Sequence edits at the interface of a minibinder with a DUF192 protein

The starting design was a 66-residue minibinder modelled against a DUF192 domain-containing protein from Hyphomicrobiales. It rested on the target mainly through its first and third helices, while its N-terminal strand made little contact. All structures were computed, and calculation, not experiment, decided whether each edit helped binding, harmed it or left it alone.

The target sequence, which may be one domain of the protein: MLLLLMTVISSGNPVFANADEVRILTKGGEHVFRTTVADTDDRRARGLMFRRSMAADDSMLFDFRSEQPVFFWMKNTFVPLDMIFVKSDGAIAHIHHDAVPQSETIIPSGQPVRYVLEVVAGTARRLGLVTGDRIVHPVIKP

The starting binder sequence: AFFVLNVSEKDLARAMELVKGRKKELEGMTREELYEELKDEDVFKDNPQLLAAMVAQIVAEQEEQQ

Folding the sequences together gives this model.
Amino acid sequence: MLLLLMTVISSGNPVFANADEVRILTKGGEHVFRTTVADTDDRRARGLMFRRSMAADDSMLFDFRSEQPVFFWMKNTFVPLDMIFVKSDGAIAHIHHDAVPQSETIIPSGQPVRYVLEVVAGTARRLGLVTGDRIVHPVIKP
Amino acid sequence: AFFVLNVSEKDLARAMELVKGRKKELEGMTREELYEELKDEDVFKDNPQLLAAMVAQIVAEQEEQQ
């Protein structure tokens, strides 16, 4: 039964996210982004560094494996980004808008979080994202 | 990974300053050499997660600058 459910889900049910997509649930609707998960020291350290461009529907989902205070920066990062800090249950805790390219200023999470979703700067305002909106991805277990 | 058992914003800033000040000495080192070179610095001795994160940052920068 579980295998049959997984097969039906994987064969055509569009509501089940795959690892290559992240969904943001807002009062205004559901928004789908392509995503890469950064869940190792090396992937998190590189992040979106050195990229010259980023599509409006691209993202990176950082997974720190547990809730903890985290610190970000824009060193070697040329694309302006919004940083969306997310609790272990998928709820948005804090949004840092318009992170400045190449800045070495430390951007703290302000509270313990497990995930950070980076998107092109301006995205959070365009979608009306607020604290408490939800992020959905297979790695996030509500 | 930034695990934060004993990492403060102040300690992170100290680690960043230390690595920046030693950038020439650290150039060309492998991941293993970086661990050996930095592990005994005061800011890293009790913060293996911070050391791992800083070494990963250095390696990423080396790879792109090559």

In the binder's first helix, E9, L12 and M16 lay against a hydrophobic patch formed by target F71, W73 and I106. From the second helix, R31 made a salt bridge with target D42. In the third, Q57 rested on target M49 and W73, and E61 paired with target K75 and hydrogen bonded to N76. Binder A60, E63 and E64 gathered around target R46, with E64 also reaching target F50. Each variant was compared with the parent sequence, meaning the best design at that point.

The edit V7A was predicted to strengthen binding and was kept. The valine, in the loop after the binder's strand, had no lasting contact with the target, and the alanine only grazed target F71. The contacts did not explain the gain, although a small, unbranched residue may have let the loop settle more easily.

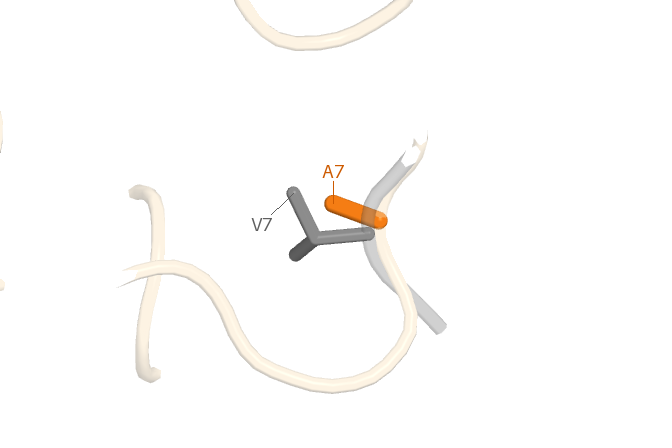
V7A, with the old side chain in gray and the new in orange; target residues, blue in the close-ups, are too distant to be drawn here. Only one of the repeated predictions is pictured each time, with dashes for its possible hydrogen bonds; a bond that most other predictions lack is treated as absent in the text.

L5V left predicted binding about the same, so the leucine stayed. At this strand position leucine had only brushed target Q68, whereas valine rested against target F64 and Q68, and binder F2 came to lie on target F62. The added contact brought no clear advantage.

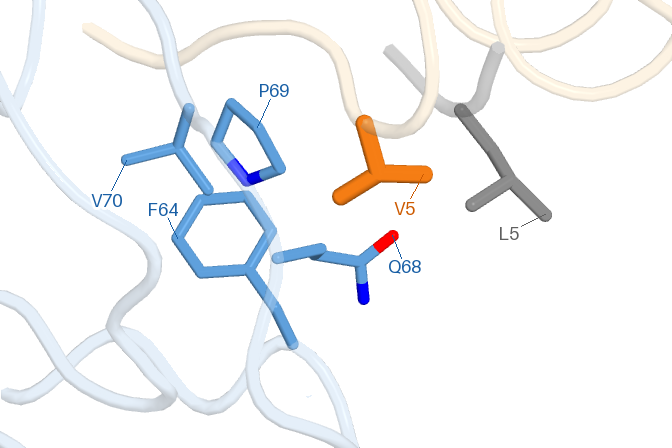
L5V beside target F64, Q68, P69 and V70.

With E9L, binding was predicted to weaken, and the edit was dropped. The glutamate in the first helix had lain against target F71 and I106. Leucine might seem suited to such hydrophobic neighbours, but the variant could not be placed reliably on the target, leaving no new contacts to interpret.

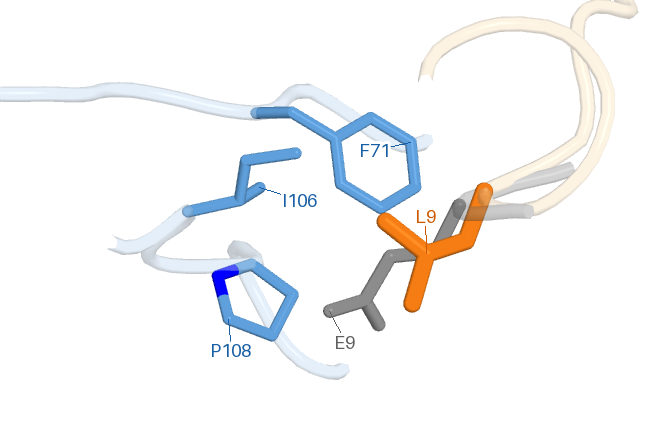
E9L with target F71, I106 and P108.

F3V made no appreciable difference to predicted binding and was not adopted. The phenylalanine in the strand had contacted target F64, and the valine reached target R44 and F72 as well. In this parent sequence, an aromatic ring was apparently dispensable there.

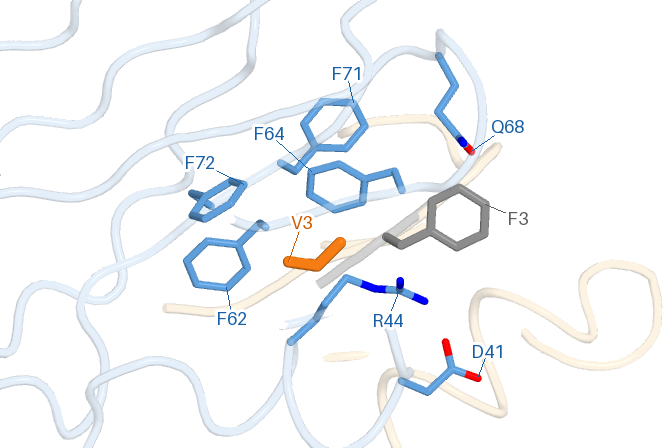
F3V among target residues including R44, F62, F64 and F72.

The double edit F2V/V4G was predicted to strengthen binding, and the variant became the parent sequence. Binder F2 had only skimmed target F64, F71 and W73, but V2 settled among target R44, F62, F64 and F72. At position 4, valine's packing against target F71 gave way to glycine's light contact with target F64, Q68 and V70. Binder A1 gained packing and a main-chain hydrogen bond with target W73, and the backbone of L5 bonded to target Q68, while E61 lost its bond to target N76. Smaller side chains may have let the strand approach closely enough for backbone pairing, but neither edit could be credited alone.

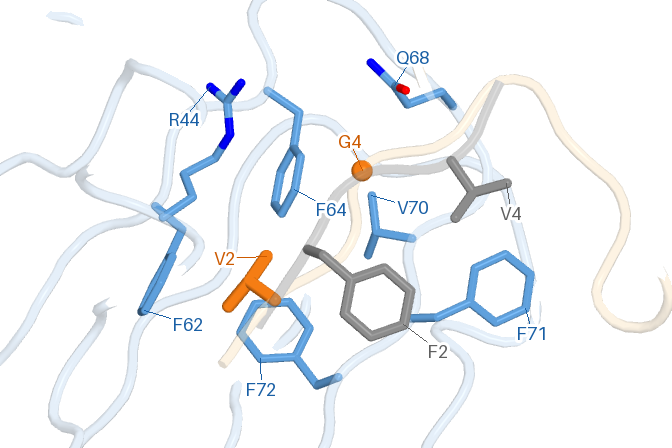
F2V/V4G with target R44, F62, F64, Q68, V70, F71 and F72.

E9R was predicted to weaken binding and was discarded. Arginine kept the glutamate's contact with target F71, reached target P108 and hydrogen bonded to the backbone of target I106, but binder L5 lost its backbone bond to target Q68. That loss, or the reversal of charge, may have outweighed the local gains.

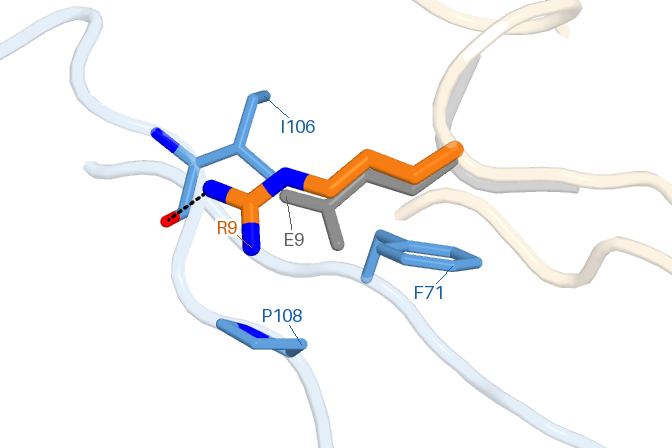
E9R next to target F71, I106 and P108.

Stronger binding was predicted for A1Q, which was carried forward. At the start of the strand, alanine had rested on target M49 and W73. Glutamine kept the main-chain bond to W73, lay along target R46, G47, L48 and M49, and hydrogen bonded to target E118 and the backbone of L48. Binder V2 and G4 gained main-chain bonds with target R44 and F71, respectively, and F3 met target I106. In exchange, binder L5 lost its bond to target Q68, L12 its contact with target I106, and M16 its contact with target W73. A longer side chain ending in an amide probably anchored the strand by reaching polar partners that a methyl group could not satisfy.

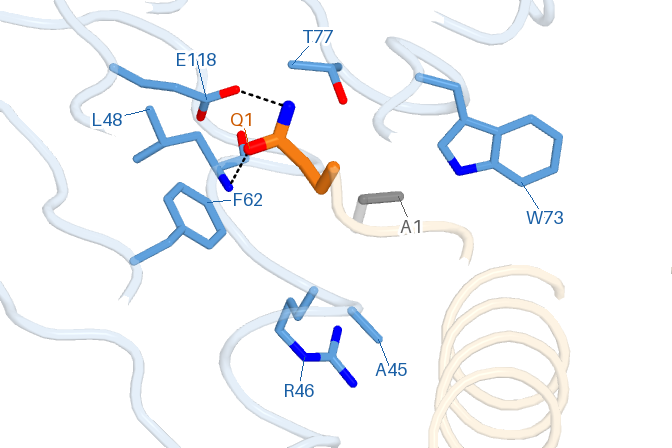
A1Q among target residues including R46, L48, W73 and E118.

A60V was also predicted to strengthen binding and entered the parent sequence. Alanine in the third helix had scarcely reached target R46, whereas valine sat against both A45 and R46 of the target helix. Its extra methyl groups plausibly filled a small gap between the helices.

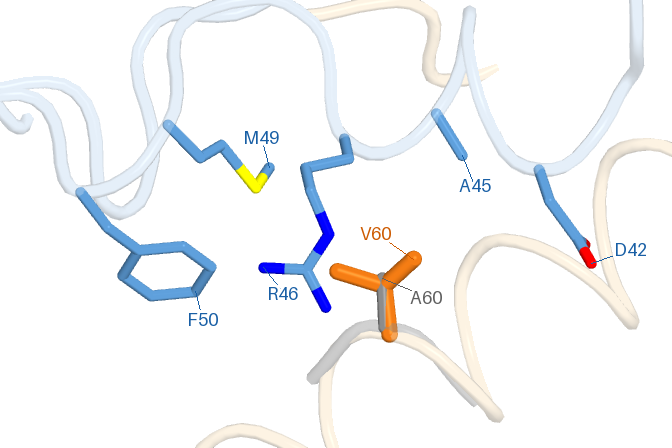
A60V facing target D42, A45, R46, M49 and F50.

The edit Q57D was predicted to weaken binding greatly and was rejected. Glutamine in the third helix had lain on target W73, and aspartate traded that contact for a salt bridge with target K75. Binder Q1 lost its packing against target R46 and L48, and V2 lost its main-chain bond to target R44. New backbone bonds from binder Q1 to target A45 and from L5 to target Q68 did not compensate, nor did the return of binder L12 to target I106. A short, charged side chain may have covered the tryptophan poorly and disturbed the strand's anchor.

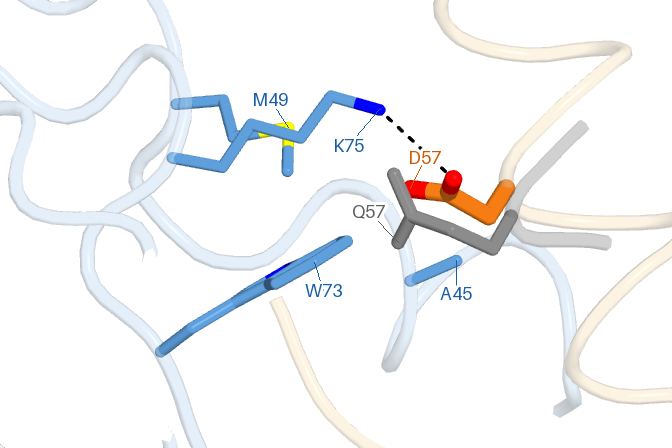
Q57D with target A45, M49, W73 and K75.

For V2F/L5Q, much weaker binding was predicted, and neither edit was kept. Phenylalanine preserved the valine's contacts and added target A45, which binder V60 no longer touched. Glutamine at position 5 hydrogen bonded to target Q68 and lay against it, but gave up leucine's hydrophobic contacts with target F64 and V70. Crowding at position 2, lost hydrophobic cover at position 5, or both could have been responsible.

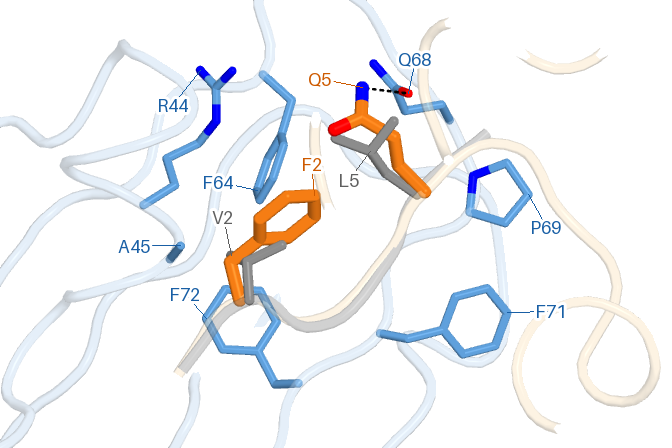
V2F/L5Q with target residues including R44, A45, F64, Q68 and F72.

Predicted binding was essentially unchanged by E63A, and the parent sequence stood. The edit removed a salt bridge between the third helix and target R46, leaving alanine without a regular partner, while binder L5 gained contact with target Q68. The bridge may have been redundant, since binder E64 also paired with R46.

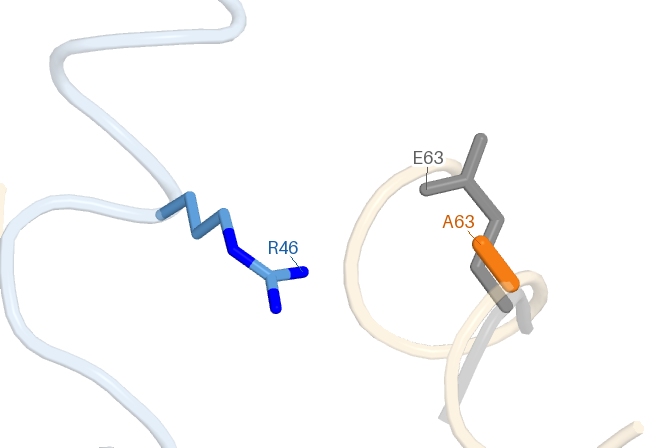
E63A beside target R46.

L12V was predicted to strengthen binding and was retained. Both leucine and valine rested on target F71 from the first helix, so the contacts did not account for the difference. The more compact side chain may have fitted better beside the ring.

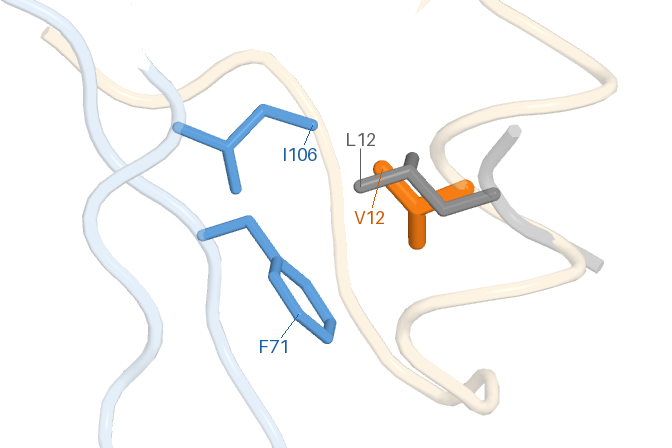
L12V with target F71 and I106.

The variant carrying N6D was predicted to bind more weakly and was set aside. In the binder's loop, asparagine and aspartate made the same backbone hydrogen bonds to target Q68 and P69, but neighbouring L5 lost contact with target F64. The added charge may have shifted the end of the strand.

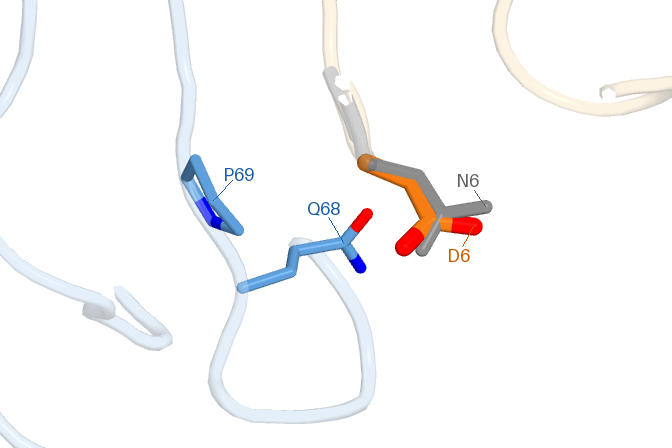
N6D alongside target Q68 and P69.

M16I had little effect on predicted binding, and methionine remained. It had spanned target W73 and I106 from the first helix, while isoleucine reached only I106. Binder Q1 gained a hydrogen bond to the backbone of target W73, and binder E9 gained contact with target I106, perhaps offsetting the loss.

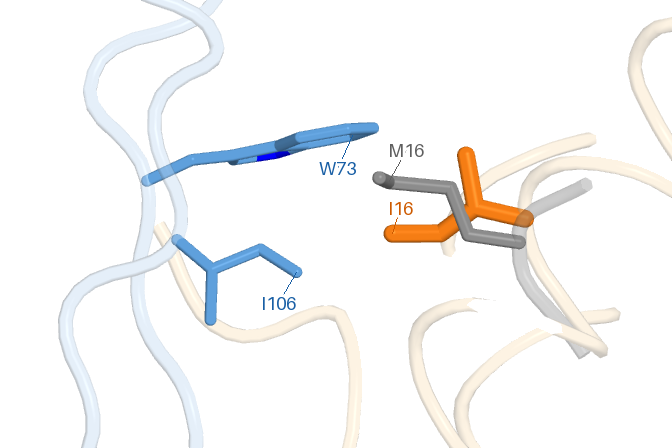
M16I near target W73 and I106.

With E61Y, binding was predicted to stay about level, and the edit was not taken up. Glutamate in the third helix had packed and formed a salt bridge with target K75, whereas tyrosine merely grazed target N76. Binder E63 also came near the like-charged target D42. That these changes were tolerated suggested the bridge contributed little, as is common for ion pairs exposed to water.

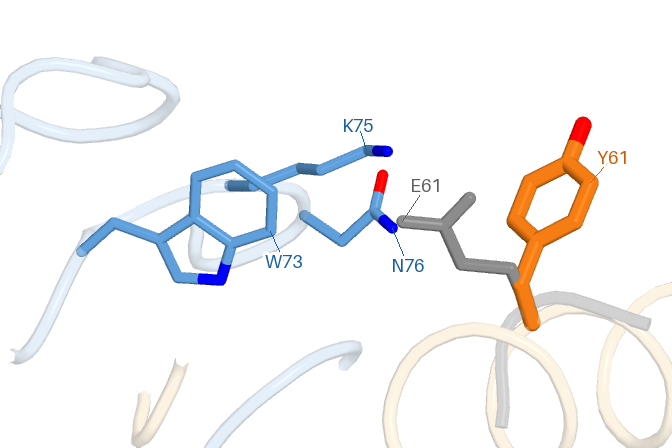
E61Y with target W73, K75 and N76.

E9D was predicted to preserve binding without improving it, so glutamate was retained. The shorter aspartate kept contact with target F71 but not P108. Since leucine and arginine had both fared worse, this position appeared to prefer an acidic residue, although no charged target partner explained why.

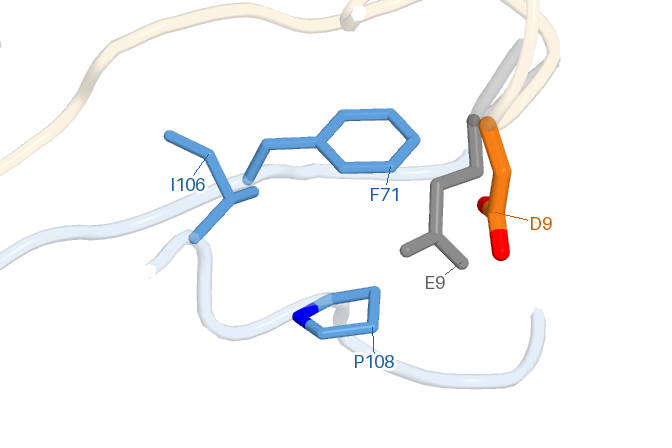
E9D beside target F71, I106 and P108.

The best design overall combined A1Q/F2V/V4G/V7A/L12V/A60V. It was predicted to bind far more strongly than the starting design, and its interface was modelled with confidence.

Its sequence: QVFGLNASEKDVARAMELVKGRKKELEGMTREELYEELKDEDVFKDNPQLLAAMVAQIVVEQEEQQ

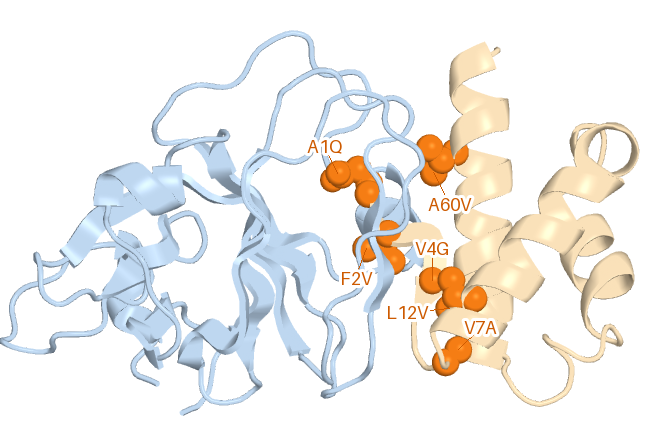
The whole final complex, with the target in pale blue, the binder in pale orange and the side chains that differ from the start as orange spheres.

Taken together, the predictions favoured a binder whose N-terminal strand and adjoining loop hydrogen bonded to the target backbone at R44, P69, F71 and W73. Along that strand they favoured glutamine at position 1, reaching target L48 and E118, and a compact valine at position 2 among the target's phenylalanines, introduced together with glycine at position 4. Positions 3 and 5 accepted hydrophobic residues of differing size. Beyond the strand, the preferred residues were neutral asparagine at position 6, alanine at 7, an acid at 9, valine at 12 against target F71, glutamine at 57 over target W73, and valine at 60 against target A45 and R46.

The salt bridges from binder positions 61 and 63 were individually dispensable, and position 16 accepted either methionine or isoleucine. The predictions disfavoured leucine or arginine at position 9, aspartate at position 6 and, most strongly, aspartate at position 57 or the combination of a bulky phenylalanine at position 2 with a polar glutamine at position 5.